# Shaping a minibinder against a MazG domain

The target is a MazG nucleotide pyrophosphohydrolase domain-containing protein from unclassified Nocardioides, and the sequence here may be just one domain of it. Its site is mostly helical, with adjoining loops, and mixes hydrophobic and charged side chains.

Target sequence: MSMTLSEMQARGLEIAAKYDELNLAQRGRTWTRAETLMGFVGDVGDLAQLAMAADGVRSDFGTPEETHDALAHELADCLWAVLVLAERYEVDIEAAYGDAMAEIEQRLAP

The binder has 79 residues and meets the target with two helices and a C-terminal loop.

Starting binder: GAQEEVERDLATLFRQMAIVLELYAIALAMHRQGRGQEPEARRAKDGALDLLNEMADIIDAYFDRQGLIQPPPRIRHER

Here is the predicted structure of the unmutated complex.
Amino acid sequence: MSMTLSEMQARGLEIAAKYDELNLAQRGRTWTRAETLMGFVGDVGDLAQLAMAADGVRSDFGTPEETHDALAHELADCLWAVLVLAERYEVDIEAAYGDAMAEIEQRLAP
Amino acid sequence: GAQEEVERDLATLFRQMAIVLELYAIALAMHRQGRGQEPEARRAKDGALDLLNEMADIIDAYFDRQGLIQPPPRIRHER
């Protein structure tokens, strides 16, 4: 049974809220928008390392199966980061995605 | 303060990512030509991985200085 984008976002935001609670308790504040963006840059960096392994540029990460599993996990982390960023910048990501895809389709039309 | 620090670190990270992408493109192109073991290809690969480790270190150091909890730890390459 598949999850909708809204369901994925709601679940991701629940997890982010738990980290917010920990940070409030530990430090007295939560991540800012810019810090959330920095976290996403880190996720992209992790993805780049795994892409290099998956593309055969490096061979020292692990087995092909381990590399594939790590890559899948990191793609999910990237999606989580984008969904959290959308919320923190008050973007309706489902609507924005639909609008973006419609625009691309129109540019590709004869 | 924290806002200035994150903005400075983000600027550094974006510049480093651009370099990583260039080095990765070189390493991948040479790998596809069967030249992945040539010194230039190895230097590009190692340079990209070293920069990615440095980027992870910058991010971890930032959140450590702020006392903020991150989700699971960053990936690192051992040379």

Every structure and binding outcome here is computed, not measured. Each step makes several substitutions in the parent, the best design up to that point. Substitutions always refer to the binder.

## Step 1

Does D9S+L49F+Q66K+G67V undermine what the parent does well against the target?

Prediction: Yes, severely. The variant cannot be placed reliably, so its contacts are unknown. In the parent's helices, D9 rests on target M38, L49 fits against target Q49, M52 and R58, and Q66 hydrogen-bonds to target R27 and R29. Lysine may be repelled by those arginines, while valine may strain the loop at G67.

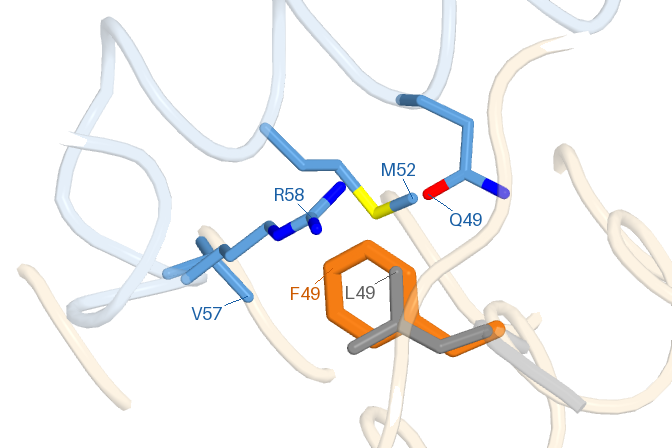
L49F near target Q49, M52, V57 and R58, with the old side chain gray, the new one orange and target residues blue. In every panel, a dashed line is a polar contact in that particular model; a bond that most other predictions lack is treated as absent in the text.

## Step 2

Is it fair to say that A27V+L28I+F63L outperforms the parent in binding?

Prediction: No, it falls far short, with no dependable bound structure. The parent's first helix meets target V57 through L28 and, faintly, A27. On its second helix, F63 covers target W31, E35 and M38. Leucine may underfill that space, and the β-branched valine and isoleucine are less suited to a helix.

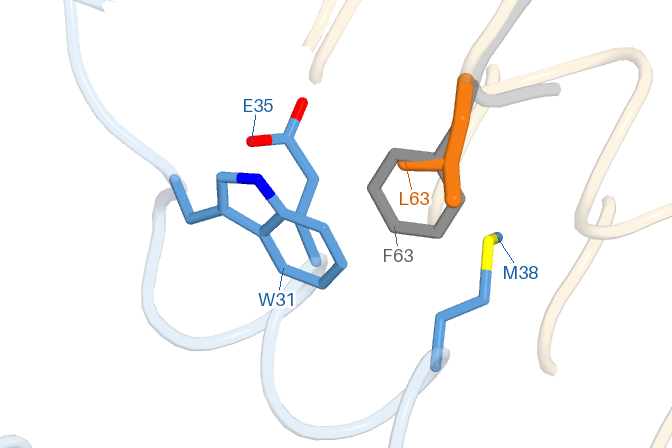
F63L beside target W31, E35 and M38.

## Step 3

Is V6Y+G67W+L68T neutral for binding?

Prediction: No, it is highly detrimental, and the binder's position becomes uncertain. The parent's V6, on the first helix, sits against target A34, E35 and M38, where tyrosine may be too large. In the binder's loop, G67 makes a backbone hydrogen bond to target Q26, and L68 nestles among target N23, R27, R29 and W31. Tryptophan would restrict the backbone, and threonine offers less hydrophobic surface.

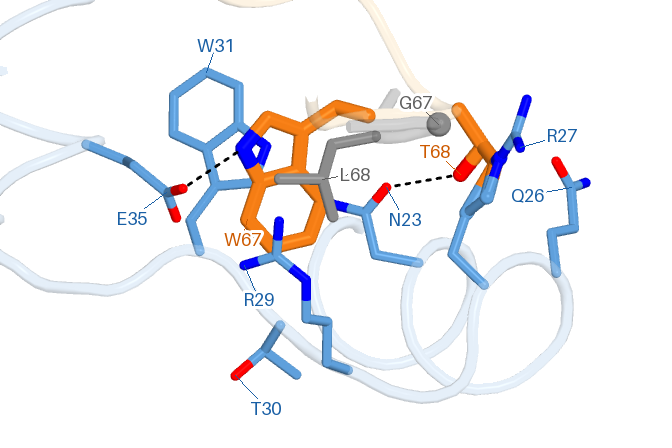
L68T and G67W among target N23, Q26, R27, R29 and W31.

## Step 4

Does H31K+K45R+L49E+P71R weaken the parent's hold on the target?

Prediction: Yes, greatly. Binder E49 gains a salt bridge to target R58 but gives up leucine's contact with target Q49 and M52. In the loop, binder P71 lies against target Y19, W31 and W80, whereas arginine only grazes Y19 and W80. Binder K31 loosens from target G56, and binder R45 bonds to the backbone of target V57 but leaves R58. The new polar contacts apparently cannot repay the lost hydrophobic ones.

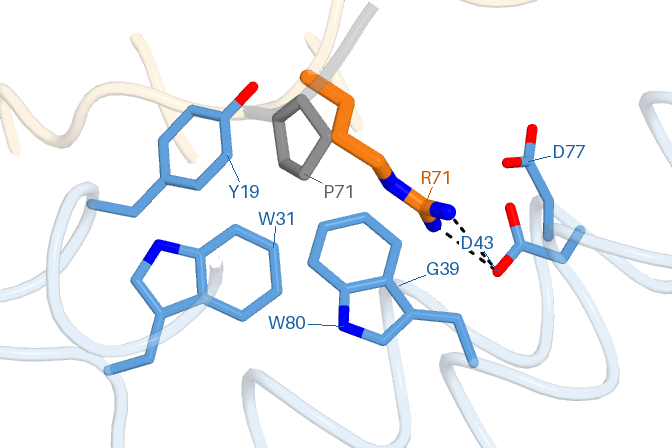
P71R near target Y19, W31 and W80.

## Step 5

Can H31L+I69P+H77R be said to bind better than the parent?

Prediction: No, it does much worse, and no trustworthy complex emerges. The parent's loop residue I69 contacts target Y19, L22 and Q26, and its backbone hydrogen-bonds to target N23 and W31. Proline has no amide hydrogen, so it could disrupt that pairing. Also replaced are binder H31, against target G56, and binder H77, which bonds to target R58 and D60.

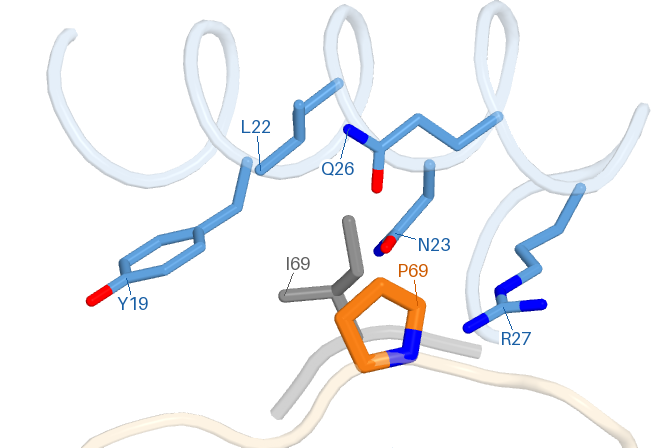
I69P beside target Y19, L22, N23 and Q26.

## Step 6

Does V6I+Y24H+Y62I+I69K leave binding unchanged?

Prediction: No, it does major harm, leaving the binding mode unresolved. The parent's helical tyrosines both combine packing with a hydrogen bond: Y24 bonds to target D55, and Y62 to target E35. Isoleucine cannot make such a bond, and histidine is shorter. Binder K69 would also bring charge to target Y19 and L22. Any of these could outweigh the modest enlargement of binder V6.

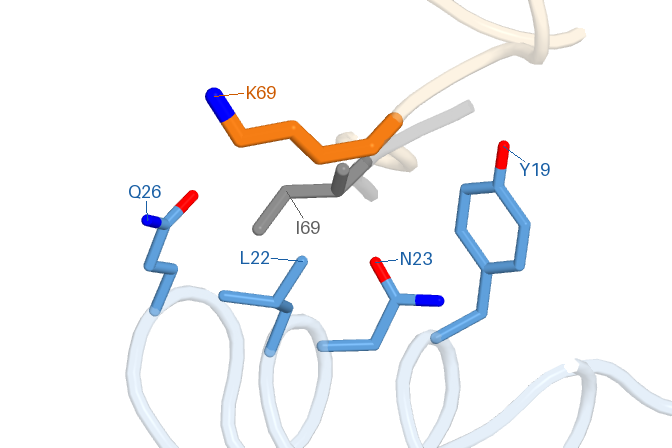
I69K next to target Y19, L22, N23 and Q26.

## Step 7

Does R42V+P72K+I75L+E78K undermine the parent's binding?

Prediction: No, it builds on it, and this variant becomes the parent. In the binder's loop, P72 only brushes target Y19, but lysine reaches an acidic cluster and forms salt bridges with target D43, D46, E74 and D77. Binder L75 keeps isoleucine's contacts with target D46, Q49 and L50 and adds F61. Binder position 42 stays off the interface, and 78 stays marginal. Although binder N53 loses its bond to target Q49, the added charge pairing plausibly helps; no substitution is tested alone.

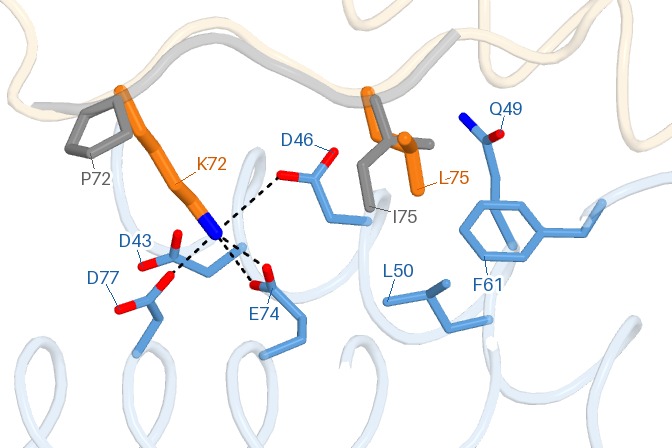
I75L and P72K with target D43, D46, Q49, L50, F61, E74 and D77.

## Step 8

Is it accurate to say that K45M+F63Y+K72H+L75R outperforms the parent?

Prediction: No, it underperforms. Binder H72, shorter and mostly uncharged, still touches target D77 but loses lysine's salt bridges. Binder R75 pairs with target E74, yet no longer packs against target Q49 or F61. Binder Y63 bonds to the backbone of target E35 while losing W31, and binder M45 preserves lysine's contacts. Weaker charge pairing at position 72 is one likely cost.

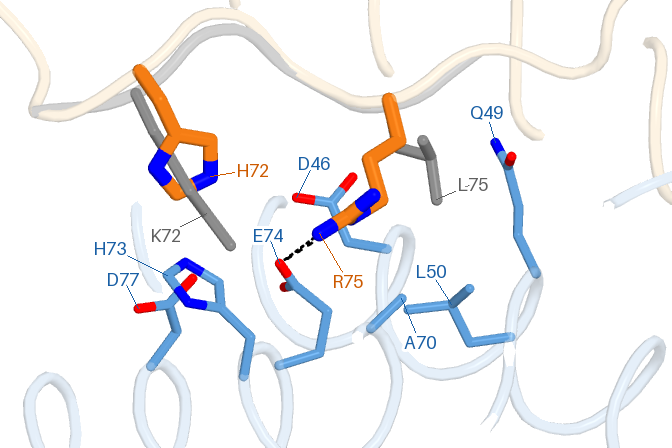
L75R and K72H near target D46, Q49, L50, E74 and D77.

## Step 9

Is F63L+I69A+P71F+R74H a neutral change for binding?

Prediction: No, it is very damaging. Binder L63 keeps target W31 but loses E35 and M38. In the loop, binder A69 retains its backbone bonds but cannot reach target Y19 or Q26, and binder F71 loses target W31. Binder H74 makes a hydrogen bond to target D46 in place of arginine's salt bridges to D43 and D46. Packing and charge pairing both diminish, so the cost may be shared.

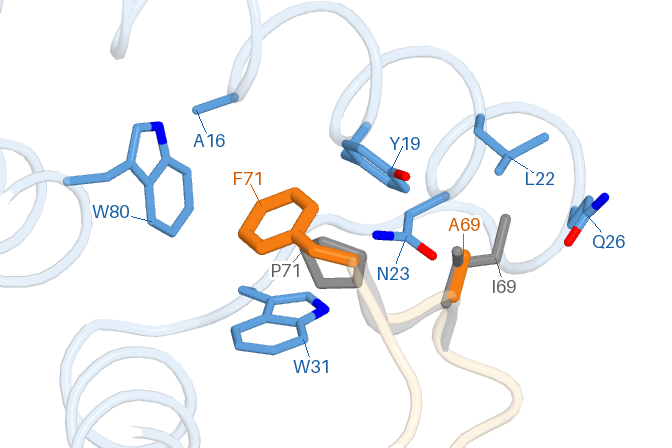
I69A and P71F around target Y19, L22, Q26, W31 and W80.

## Step 10

Does L52M+L68T+L75E erode the parent's binding?

Prediction: Yes, sharply, and the model finds no convincing arrangement. The parent's L52, on the second helix, lies over target G45, A48 and Q49, where flexible methionine may fit less well. L68T again shortens the side chain beside target W31. Binder E75 would put negative charge near target D46 and E74, probably inviting repulsion.

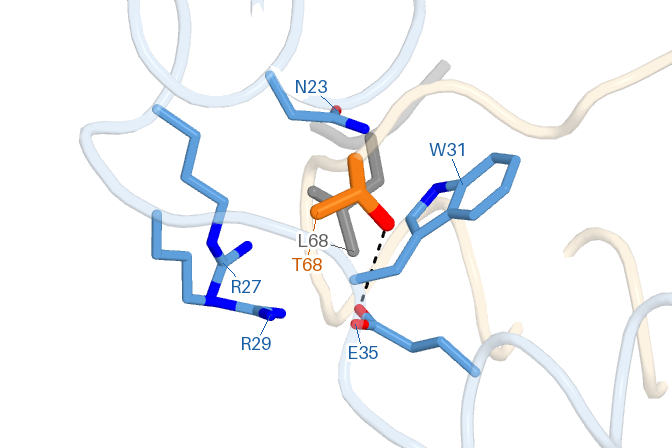
L68T among target N23, R27, R29, W31 and E35.

## Step 11

Is it fair to say that Q16L+M17F+E22P outperforms the parent in binding?

Prediction: Yes, it does better and becomes the parent. These positions all lie in the binder's first helix, and only 17 consistently meets the target, touching V44 as either methionine or phenylalanine. A rigid ring may cover that hydrophobic spot better, but the contacts do not explain the gain. Since proline usually disturbs helices, E22P is no general recipe.

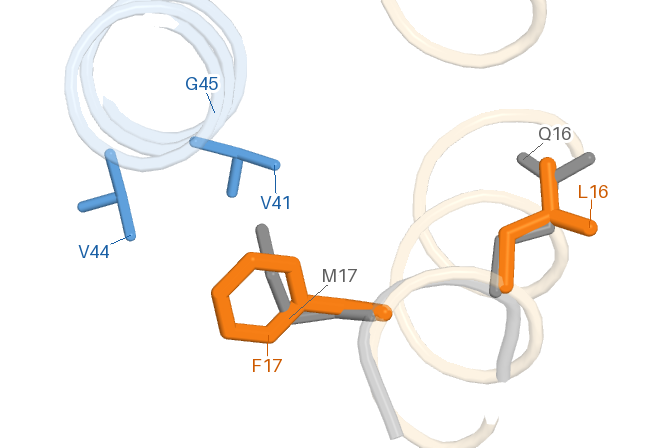
M17F and Q16L near target V41, V44 and G45.

## Step 12

Is A2G+A27L+L28Q neutral as far as binding goes?

Prediction: No, it is detrimental. On the first helix, binder L27 gains firmer contact with target V57, while binder Q28 leaves V57 and hydrogen-bonds to target D55. Binder H31 loses its bond to the backbone of target G56, and binder G2 loses a faint touch on target R29. The exchange suggests that leucine at 28 suits this edge better, though that is not isolated.

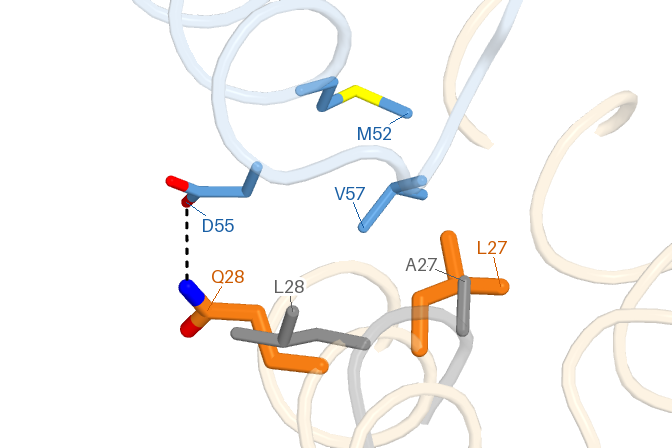
L28Q and A27L beside target M52, D55 and V57.

## Step 13

Does L13H+I59V+F63L undercut the parent's binding?

Prediction: Yes, by a wide margin. Binder H13 keeps target V41 but loses M38, and binder L63 again retains only target W31. Binder V59 holds target M38 and adds G42, but binder Y62 also slips off M38. Both helices thus cover this methionine less fully, a plausible source of the decline.

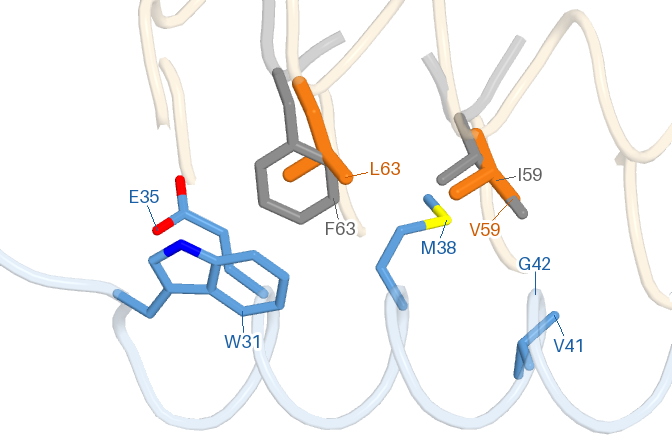
I59V and F63L near target W31, E35, M38, V41 and G42.

## Step 14

Can H31K+P71W+L75R+H77R be said to outperform the parent?

Prediction: No, it binds less well. Binder W71 keeps proline's aromatic partners and extends to target A16, V84 and R88. However, binder K31 loses the hydrogen bond to target G56, binder R77 leaves target R58 for Q49, and binder R75 trades target Q49 and F61 for a salt bridge to E74. Binder G67 and I69 also lose target Q26. A larger footprint at one position evidently need not improve the whole.

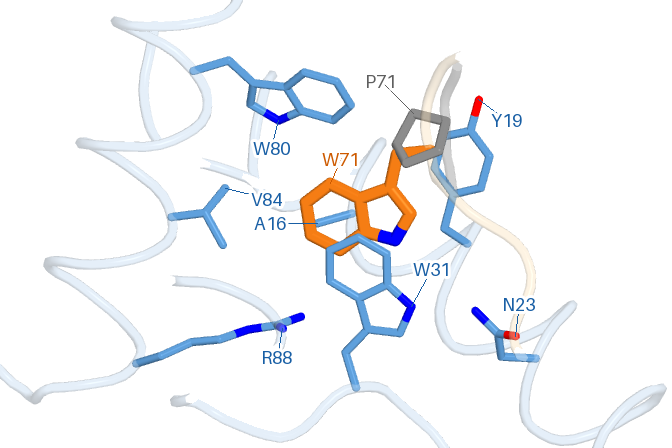
P71W with target A16, Y19, W31, W80, V84 and R88.

## Step 15

Does L10Q+K45E+I59L+R76L leave binding as it is?

Prediction: No, it is strongly detrimental, with no reliable placement. In the parent's helices, L10 meets target L37 and M38, I59 meets M38, and K45 lies along target V57 and R58. The loop's R76 only skims target Q49. Polar glutamine on the hydrophobic L37 and M38 surface is a reasonable suspect, but an unproven one.

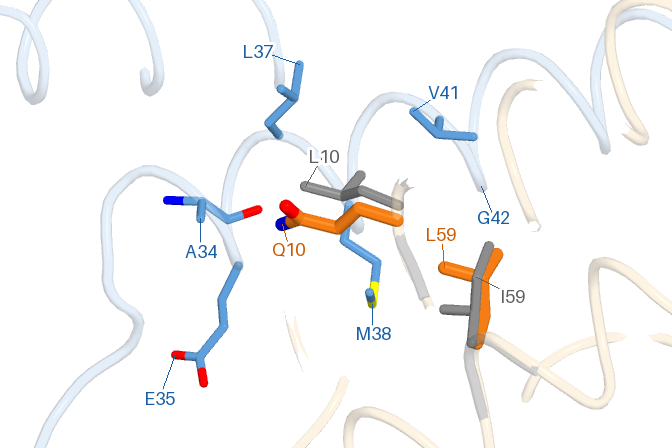
L10Q and I59L near target L37, M38 and V41, with the variant laid onto the parent's pose.

## Step 16

Does H31Q+Y62W+Q66E undermine the parent's grip on the target?

Prediction: Yes, substantially. On the second helix, binder W62 preserves tyrosine's contacts with target E35 and M38. Binder E66 gains a salt bridge to target R29 but sits close to the like-charged E35, which may offset the attraction. Binder Q31 also loses histidine's bond to the backbone of target G56. These changes only partly explain so large a drop.

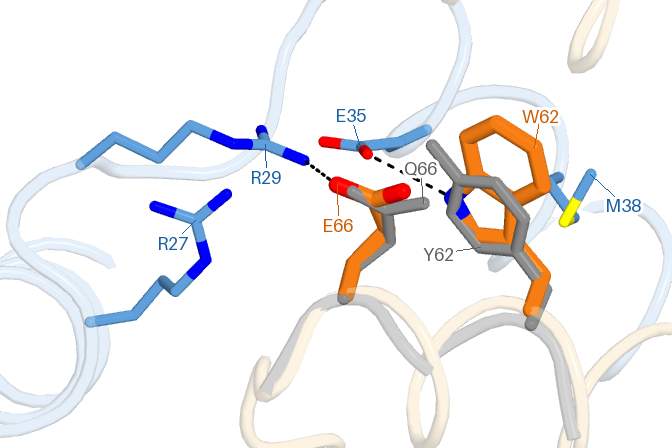
Y62W and Q66E beside target R27, R29, E35 and M38.

## Step 17

Is it accurate to say that L13K+L52F+R74W binds better than the parent?

Prediction: No, it fares far worse, and its bound position is uncertain. The parent's loop residue R74 bonds to the backbone of target G42 and forms salt bridges with D43 and D46, which uncharged tryptophan cannot reproduce. Binder K13 would bring charge to target M38 and V41, and binder F52 may crowd target G45 and A48.

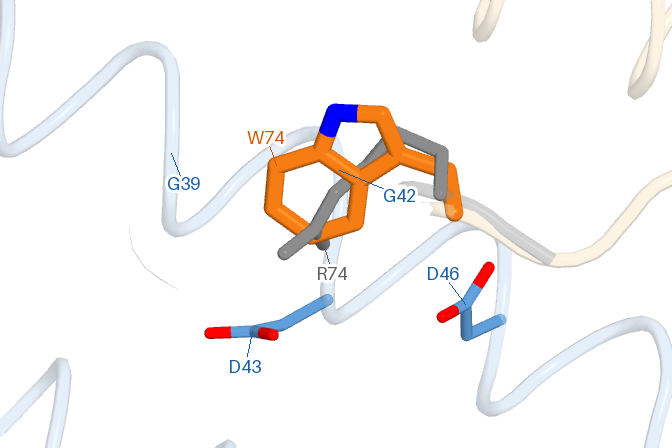
R74W near target G39, G42, D43 and D46.

## Step 18

Is L10K+Y62A+F63M+K72Y neutral for binding?

Prediction: No, it is a major setback, with no credible complex. Binder Y62 and F63 lose the rings that cover target E35 and M38, while binder K10 would place charge against target L37 and M38. Binder Y72 cannot supply lysine's salt bridges to target D46, E74 and D77. Both hydrophobic fit and charge pairing probably suffer.

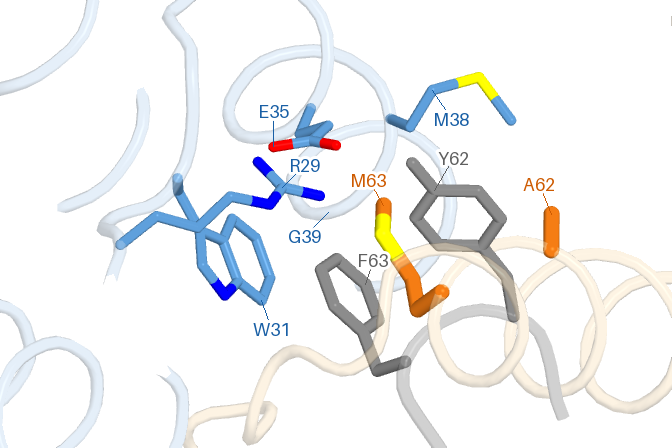
F63M and Y62A near target R29, W31, E35 and M38.

## What this target wants

The best design comes from step 11 and carries Q16L+M17F+E22P+R42V+P72K+I75L+E78K. It is predicted to bind far better than the start, with a confidently modelled interface.

Final binder: GAQEEVERDLATLFRLFAIVLPLYAIALAMHRQGRGQEPEAVRAKDGALDLLNEMADIIDAYFDRQGLIQPKPRLRHKR

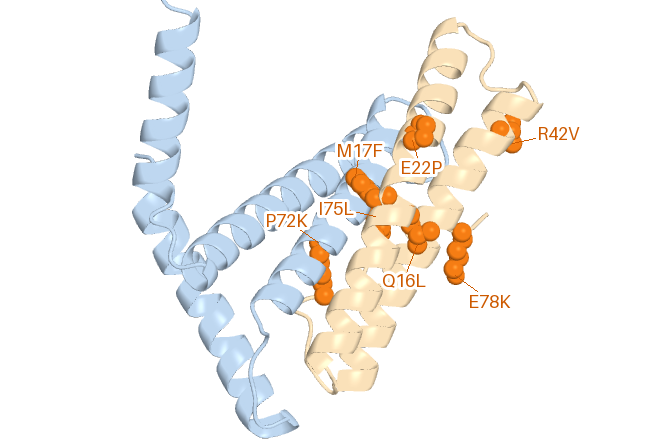
The whole final complex, with the target pale blue, the binder pale orange and side chains that differ from the start as orange spheres.

Because substitutions always come in groups, preferences at single positions are inferences. Along the helices, the predictions favor hydrophobic binder residues V6, L10, L13, F14, F17 and I59 over target A34, L37, M38, V41 and V44, with aromatic Y62 and F63 around target E35 and M38. Binder Y24, L28, L49 and L52 cover the stretch from target G45 to R58. Binder Y24, H31, Q66 and H77 supply hydrogen bonds at the edges.

In the binder's loop, the predictions favor flexible G67, followed by nonpolar L68, I69 and P71 around target Y19 and W31, with the backbone of I69 free to hydrogen-bond. They favor positive K72 and R74 against target D43, D46, E74 and D77, and leucine at 75 against target L50 and F61.

The predictions disfavor polar or charged replacements on the hydrophobic surfaces, shrinking F63 or L68, removing the positive charge at binder 72 or 74, and adding negative charge beside the target's acidic residues. A new salt bridge looks most useful where the surrounding packing survives.